# Varying an antibody against an HxlR-type helix-turn-helix protein

An arginine projects from a strand of our target, in a site that also takes in charged helices and a hydrophobic loop. The target is an HTH hxlR-type domain-containing protein from Actinomycetes, and the binder is an antibody Fv.

Target: MSAYAARFLSVPAVLKTHKWSALAIGAMEEGPQRFGALQRRPEGVSPKVLTSTLRRLEEKGFVDRTVYPAVPLHVEYSLTDLGRSVAQPLAHLRLWVENHVDEIAQA

Starting antibody: VH: QITLKESGPTLVKPTQTLTLTCTVSGFELTKYSVHWIRQPPGKALEWLGVIGGTGNTDYNAAFMSRLTITKDNSKNQVVLTMNNMDPVDTATYYCARDVNDNNILEYWGQGTLVTVSS VL: DIQMTQSPSSLSASVGDRVTITCKASQDIGKYLAWYQQKPGKAPKLLIYDASNLFTGVPDRFSGSGYGTDFTFTISSLQPEDIATYFCQQYYSDPDTFGQGTKLEIK

Co-folded model of the target and the binder:
Amino acid sequence: MSAYAARFLSVPAVLKTHKWSALAIGAMEEGPQRFGALQRRPEGVSPKVLTSTLRRLEEKGFVDRTVYPAVPLHVEYSLTDLGRSVAQPLAHLRLWVENHVDEIAQA
Amino acid sequence: QITLKESGPTLVKPTQTLTLTCTVSGFELTKYSVHWIRQPPGKALEWLGVIGGTGNTDYNAAFMSRLTITKDNSKNQVVLTMNNMDPVDTATYYCARDVNDNNILEYWGQGTLVTVSS
Amino acid sequence: DIQMTQSPSSLSASVGDRVTITCKASQDIGKYLAWYQQKPGKAPKLLIYDASNLFTGVPDRFSGSGYGTDFTFTISSLQPEDIATYFCQQYYSDPDTFGQGTKLEIK
């Protein structure tokens, strides 16, 4: 918990990046999600930020993007096995940080 | 049937503000993003910005100082406002709906030509 | 911004010919490229998404390939109704950018 938690608190840009990644992974734990559903769960995330987040997660192998050939076209995002394996540790870290915000004061 | 239709003035004077309305049908603005794109005569398309289902917006940095996109979900309308128009802004303006992911622009309006001249 | 360089700018071919159009991205965009058809005075029409996936209802004489920076659009046997301008779009990162278009004419 130490190195990740310290980096999480000391880098505002990294925090925003980690925030949306963790939130998106958490939202997909219940099953495949459409872009709009993911956007709504990560409180007011812009389309640009959500797109870049999903691209990064797909590139790292945490998320699958499935396009169903229909009219209208239908796209869903889901966790890979790797994405599912990281979802629980991320949720645990988020809860730990939320419960210890005042104690996480350092450089 | 999914449709989008742009409406607004076809002639605008330099320095004036352009307001265009995209009226949509066949889908809910609360669930899909709508983009604005323009095409200057004889030139490539230019992406202007997007408004998401939640109302969050992103703009092309080249235009963001004078560009606003808003919507009214109950009226099925997305509105483009662009301040301080210049003759170089003469273009056909389109609204488009993406596939609910990453700007794959599945449905387009017919476009409206806006001429900026005195 | 990611620049999309499309070639050729215009092309004249006979019915039945194989037609090839290329787009080159100024940086790696993975598979995040679409191809559109635009007839004079009409709205653009999506043909291909994610570089190689044919949109539903689009004839199978249209195809796309490529990954990274070099992309190809092919019409296997040109038909009279294929007279149009064709352009590519990258949607890897904002702002979206488009190729300048290839005007296709029938001899």

Every structure and binding verdict here is predicted, and none is measured. Antibody residues are labelled heavy or light and numbered sequentially along each chain. Each mutant is built on and compared with the current lead, initially the starting antibody.

## Light D to Q at position 50

Q: If light D50 becomes Q, would you predict a stronger or weaker binder?

A: Weaker. This CDR-L2 aspartate forms a salt bridge with target R65. Glutamine cannot be placed reliably in the model, but its lack of charge is a likely cause.

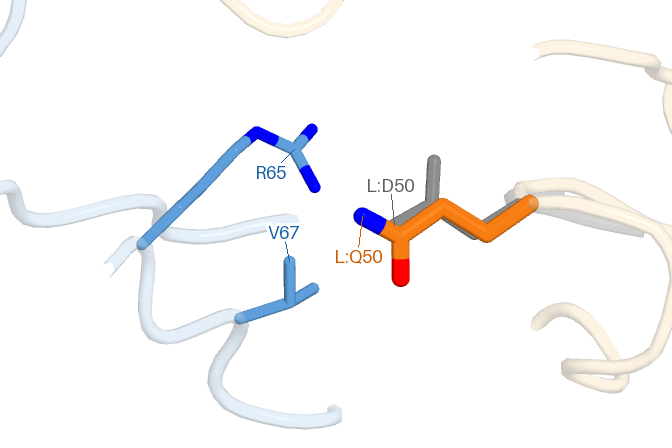
Light D to Q at position 50, with the old side chain gray, the new one orange, and target R65 and V67 blue. The close-ups each come from a single predicted structure, whose polar contacts are dashed; the text follows the consensus of the predictions, so the two can differ.

## Light F to Y at position 55

Q: Would you expect tyrosine here in CDR-L2 to loosen the antibody's hold?

A: No, the predicted hold tightens, making this the current lead. Phenylalanine rests against target L73, while tyrosine also reaches V71 in the same loop. Whether that contact explains the gain is uncertain.

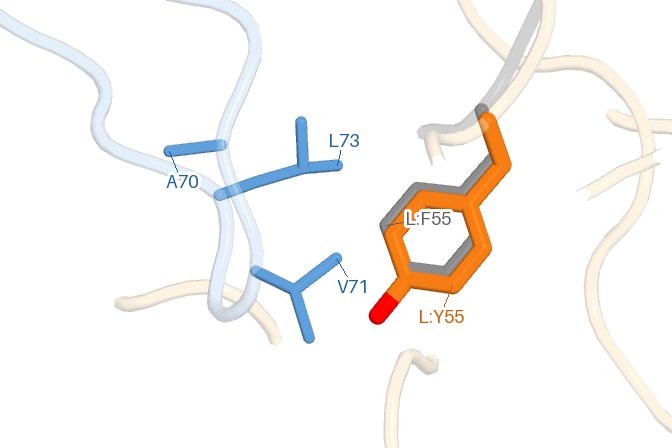
Light F to Y at position 55, with target A70, V71 and L73.

## Heavy S to Q at position 33 and I to Q at position 104

Q: What do these two glutamines do to predicted affinity?

A: They leave it about the same. Heavy S33 grazes target Q39, whereas glutamine lies against target F35 and P47. Heavy position 104 stays marginal. Added contact brings no net benefit, and neither mutation is kept.

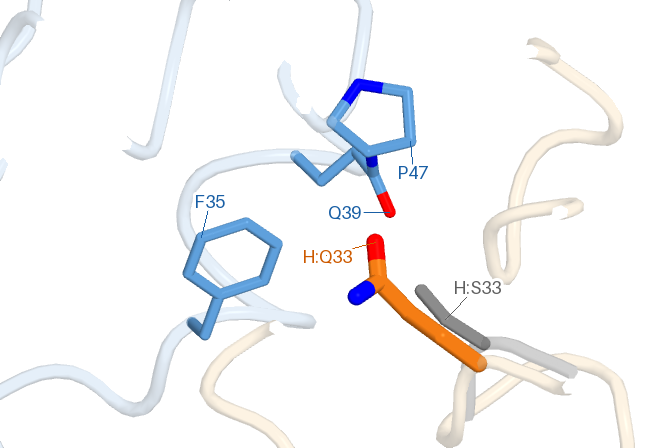
Heavy S to Q at position 33, with target F35, Q39 and P47.

## Light D to S at position 50

Q: How does serine here affect binding strength?

A: Predicted strength decreases. Serine only brushes target R65 and V67, and the salt bridge disappears. Light K31 no longer crowds target R65 with like charge, but that apparently cannot compensate. Both neutral replacements suggest that the negative charge matters.

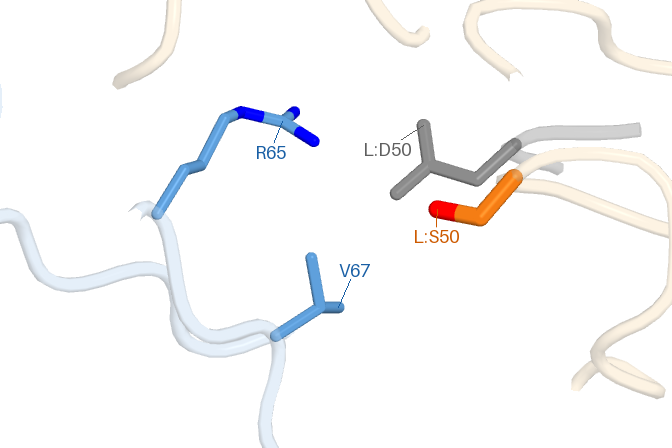
Light D to S at position 50, with target R65 and V67.

## Heavy Y to Q at position 32 and light Y to W at position 32

Q: Is this mutant worth synthesizing for tighter binding?

A: Probably not; computed binding looks unchanged. Heavy Q32 loses a faint contact with target R34. Light W32 still lies against target R55 and R65, as aromatic rings often do with arginines, but lacks tyrosine's hydrogen bond to target E58.

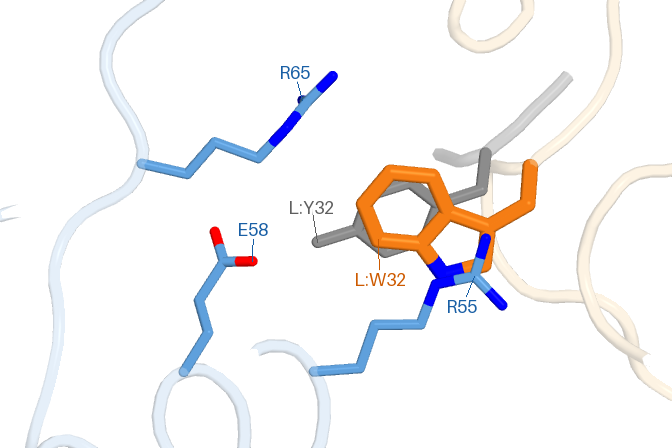
Light Y to W at position 32, with target R55, E58 and R65.

## Heavy K to E at position 31 and N to L at position 103

Q: With both mutations, would you predict stronger or weaker binding?

A: Stronger, and both enter the current lead. Heavy position 31 only skims target G36 and R40 before and after, though glutamate plausibly suits the arginine better than lysine does. Heavy L103 trades a hydrogen bond to target R55 for glancing contacts, and the heavy G53 backbone gains one to target Q39. Neither mutation can take sole credit.

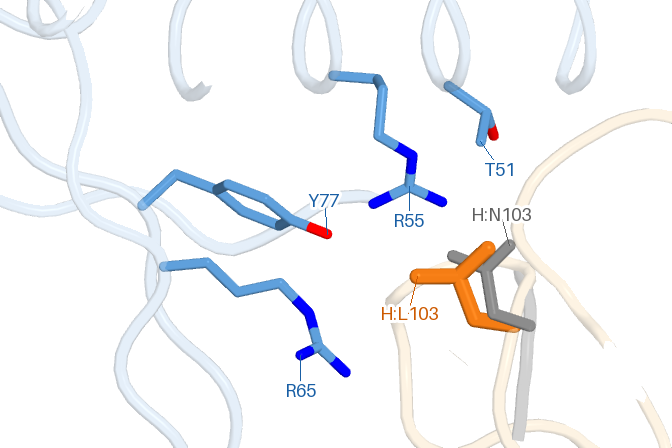
Heavy N to L at position 103, with target T51, R55, R65 and Y77.

## Heavy N to S at position 56

Q: Should shortening this CDR-H2 side chain loosen the hold?

A: No, the modelled hold is comparable. Asparagine nestles against target V45 and S46, while serine scarcely reaches that loop, so close contact here seems dispensable.

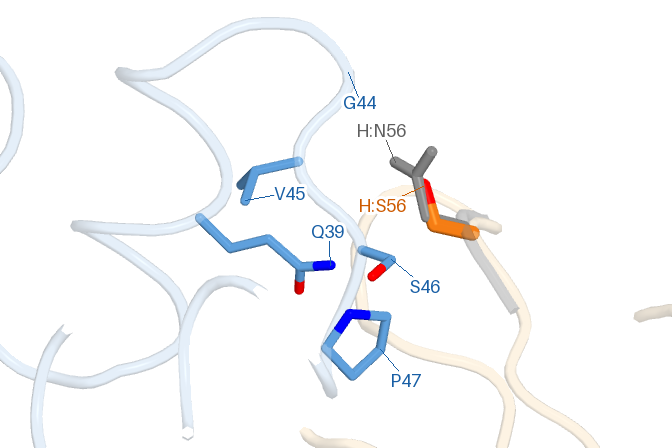
Heavy N to S at position 56, with target G44, V45 and S46.

## Heavy D to W at position 101

Q: What does tryptophan here in CDR-H3 do to predicted affinity?

A: It reduces it greatly. Aspartate forms a salt bridge with target R65 and touches V75. Tryptophan instead lies against target F35, Q39 and P47, and heavy N100 loses its hydrogen bond to the target G36 backbone. Lost charge and added bulk may both contribute.

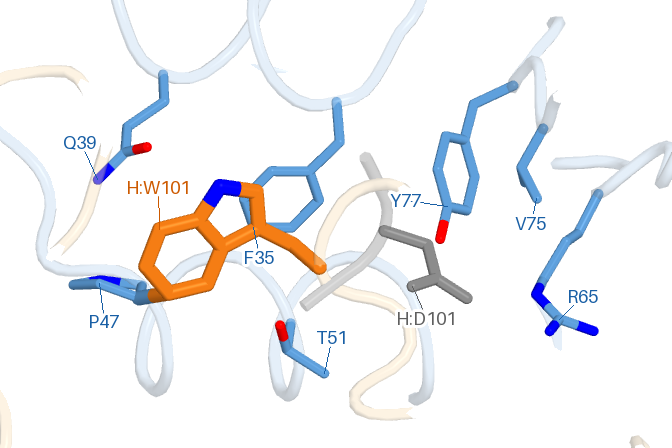
Heavy D to W at position 101, with target F35, Q39, P47, R65 and V75.

## Light Y to D at position 92

Q: What impact does aspartate here in CDR-L3 have on binding strength?

A: Predicted strength is essentially unaffected. Tyrosine leans on target R55 and hydrogen-bonds to target E59. Aspartate forms a salt bridge with the arginine but puts like charge near the glutamate, effects that may cancel.

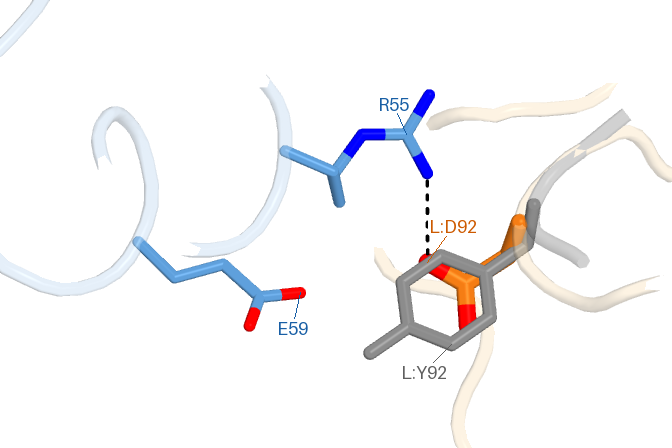
Light Y to D at position 92, with target R55 and E59.

## Heavy S to N at position 33 and light G to R at position 30

Q: Would you synthesize this pair in pursuit of tighter binding?

A: Likely yes; predicted binding improves, and this becomes the current lead. Heavy N33 settles against target F35, which serine hardly reaches. Light R30 adds a salt bridge to target E59 where glycine has no stable contact, while light Y92 loses its hydrogen bond to that glutamate. Either mutation, or both, could be responsible.

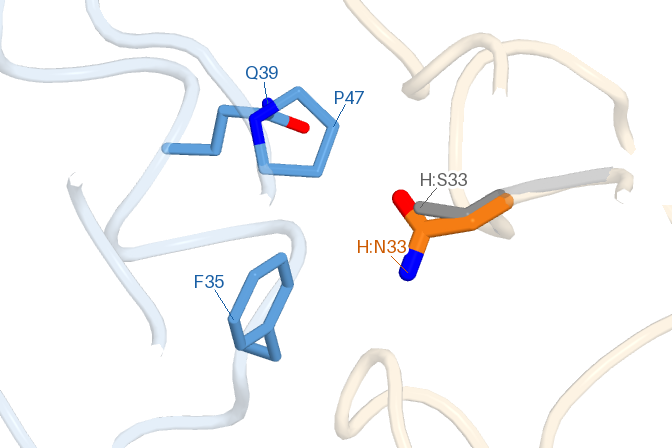
Heavy S to N at position 33, with target F35, Q39 and P47.

## Heavy Y to I at position 107 and light Y to Q at position 92

Q: With both tyrosines replaced, is the predicted binder stronger or weaker?

A: Weaker. Heavy I107 loses the ring's contact with target P72. Light Q92 keeps the backbone hydrogen bond to target R55 but loses the packing. Missing aromatic surface may be the cause, though the blame cannot be divided.

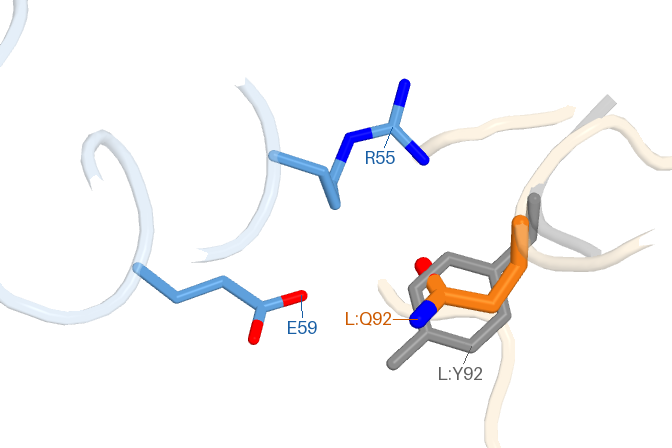
Light Y to Q at position 92, with target R55 and E59.

## Heavy Y to W at position 32 and light Y to F at position 32

Q: Would you expect these ring swaps to loosen the hold?

A: No, the computed hold is much the same. Heavy W32 exchanges a hydrogen bond to target R34 for packing. Light F32 stays against target R55 without bonding to target E58, again suggesting that this bond is optional.

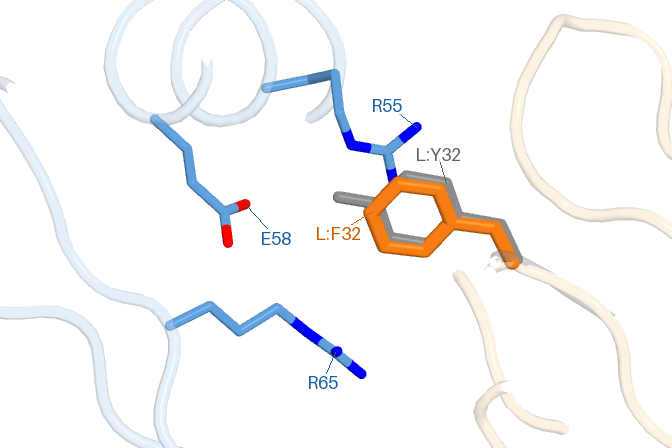
Light Y to F at position 32, with target R55, E58 and R65.

## Light Y to L at position 55

Q: What does leucine here do to affinity?

A: It leaves predicted affinity alone. Both residues contact target L73, and in the current lead tyrosine no longer packs against target V71. Neither ring nor hydroxyl seems essential, and the contacts do not explain phenylalanine's poorer showing.

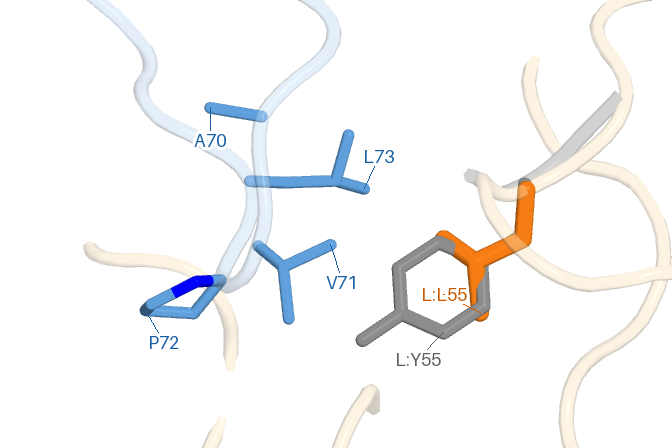
Light Y to L at position 55, with target A70, V71, P72 and L73.

## Heavy E to S at position 28

Q: How does removing this CDR-H1 charge affect binding strength?

A: Modelled strength is unaffected, which fits a position where neither residue consistently meets the target.

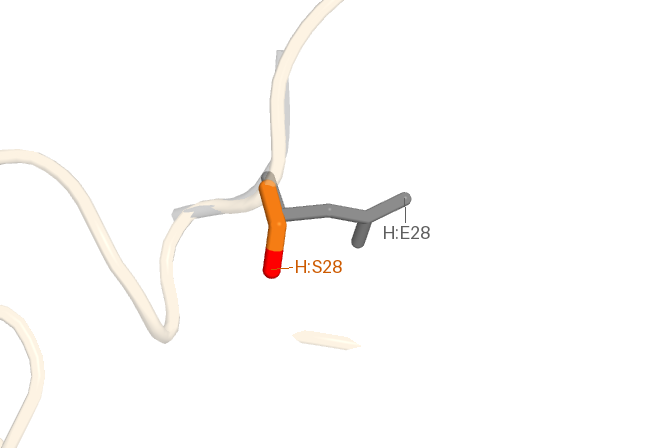
Heavy E to S at position 28, with no target residue close enough to draw.

## Heavy E to V at position 106

Q: Is this CDR-H3 mutant worth making for tighter binding?

A: Probably not; predicted binding looks unchanged. Valine gives up glutamate's contacts with target P72 and L73, including a hydrogen bond to the L73 backbone. The contacts do not explain this tolerance.

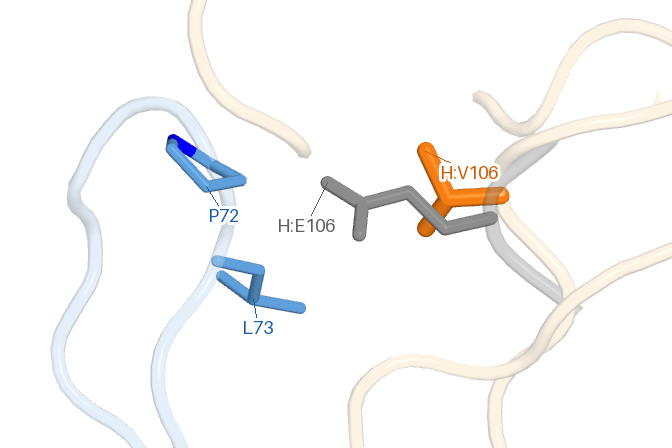
Heavy E to V at position 106, with target P72 and L73.

## Heavy G to S at position 52 and E to D at position 106

Q: Would you call this mutant stronger or weaker?

A: Neither; predicted binding is comparable. Heavy S52 hydrogen-bonds to target Q39 and presses against P47, both of which glycine only skims. Heavy D106 largely withdraws from target P72 and L73, and heavy N33 leaves target F35. Gains and losses may balance.

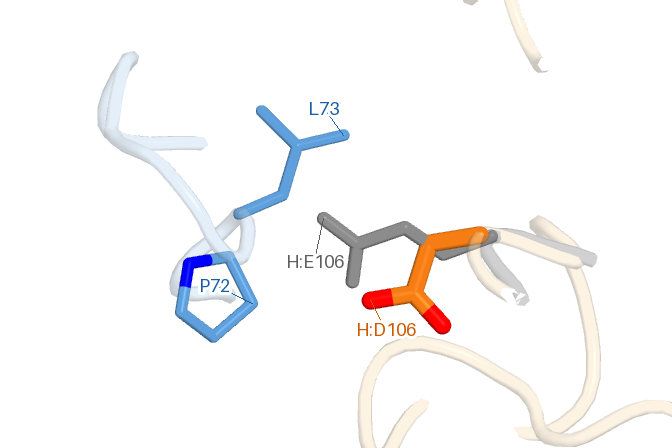
Heavy E to D at position 106, with target P72 and L73.

## Heavy T to R at position 57 and light R to E at position 30

Q: Should these charge changes loosen the hold?

A: No, the predicted hold stays similar. Heavy position 57 remains at the fringe of target S46 and P47. Light E30 replaces the salt bridge to target E59 with a like-charge encounter, which cautions against crediting that bridge for the earlier gain.

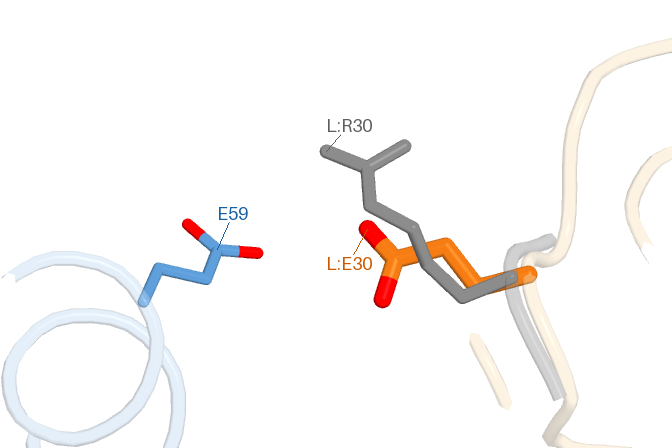
Light R to E at position 30, with target E59.

## The overall lead and what this target wants

The best design carries heavy E31, N33 and L103 with light R30 and Y55. It is predicted to bind far better than the start, with moderate confidence in its modelled interface.

Final antibody: VH: QITLKESGPTLVKPTQTLTLTCTVSGFELTEYNVHWIRQPPGKALEWLGVIGGTGNTDYNAAFMSRLTITKDNSKNQVVLTMNNMDPVDTATYYCARDVNDNLILEYWGQGTLVTVSS VL: DIQMTQSPSSLSASVGDRVTITCKASQDIRKYLAWYQQKPGKAPKLLIYDASNLYTGVPDRFSGSGYGTDFTFTISSLQPEDIATYFCQQYYSDPDTFGQGTKLEIK

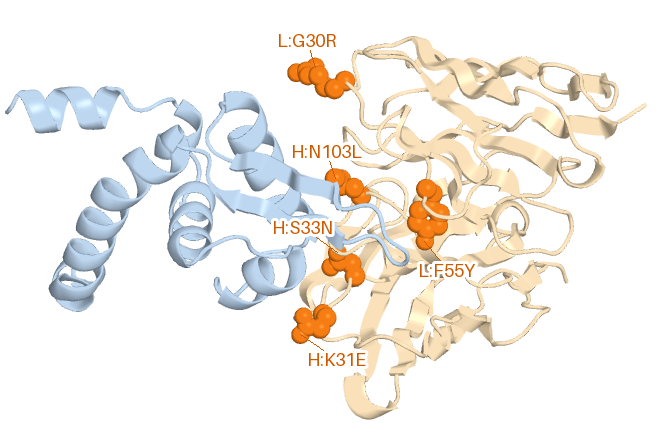
The final complex, with the target pale blue, the antibody pale orange and side chains differing from the start as orange spheres.

The predictions most clearly favor aspartates at heavy 101 and light 50, both paired with target R65. They also favor an aromatic ring at light 32 beside target R55, and tyrosine or leucine at light 55 against target L73. Heavy E31 with heavy L103, and heavy N33 with light R30, are supported only as pairs. Heavy positions 28, 56 and 106 tolerate the replacements tried.

The predictions argue against neutralizing light 50, putting a bulky uncharged residue at heavy 101, or removing both the heavy 107 and light 92 tyrosines, which cover target P72 and R55.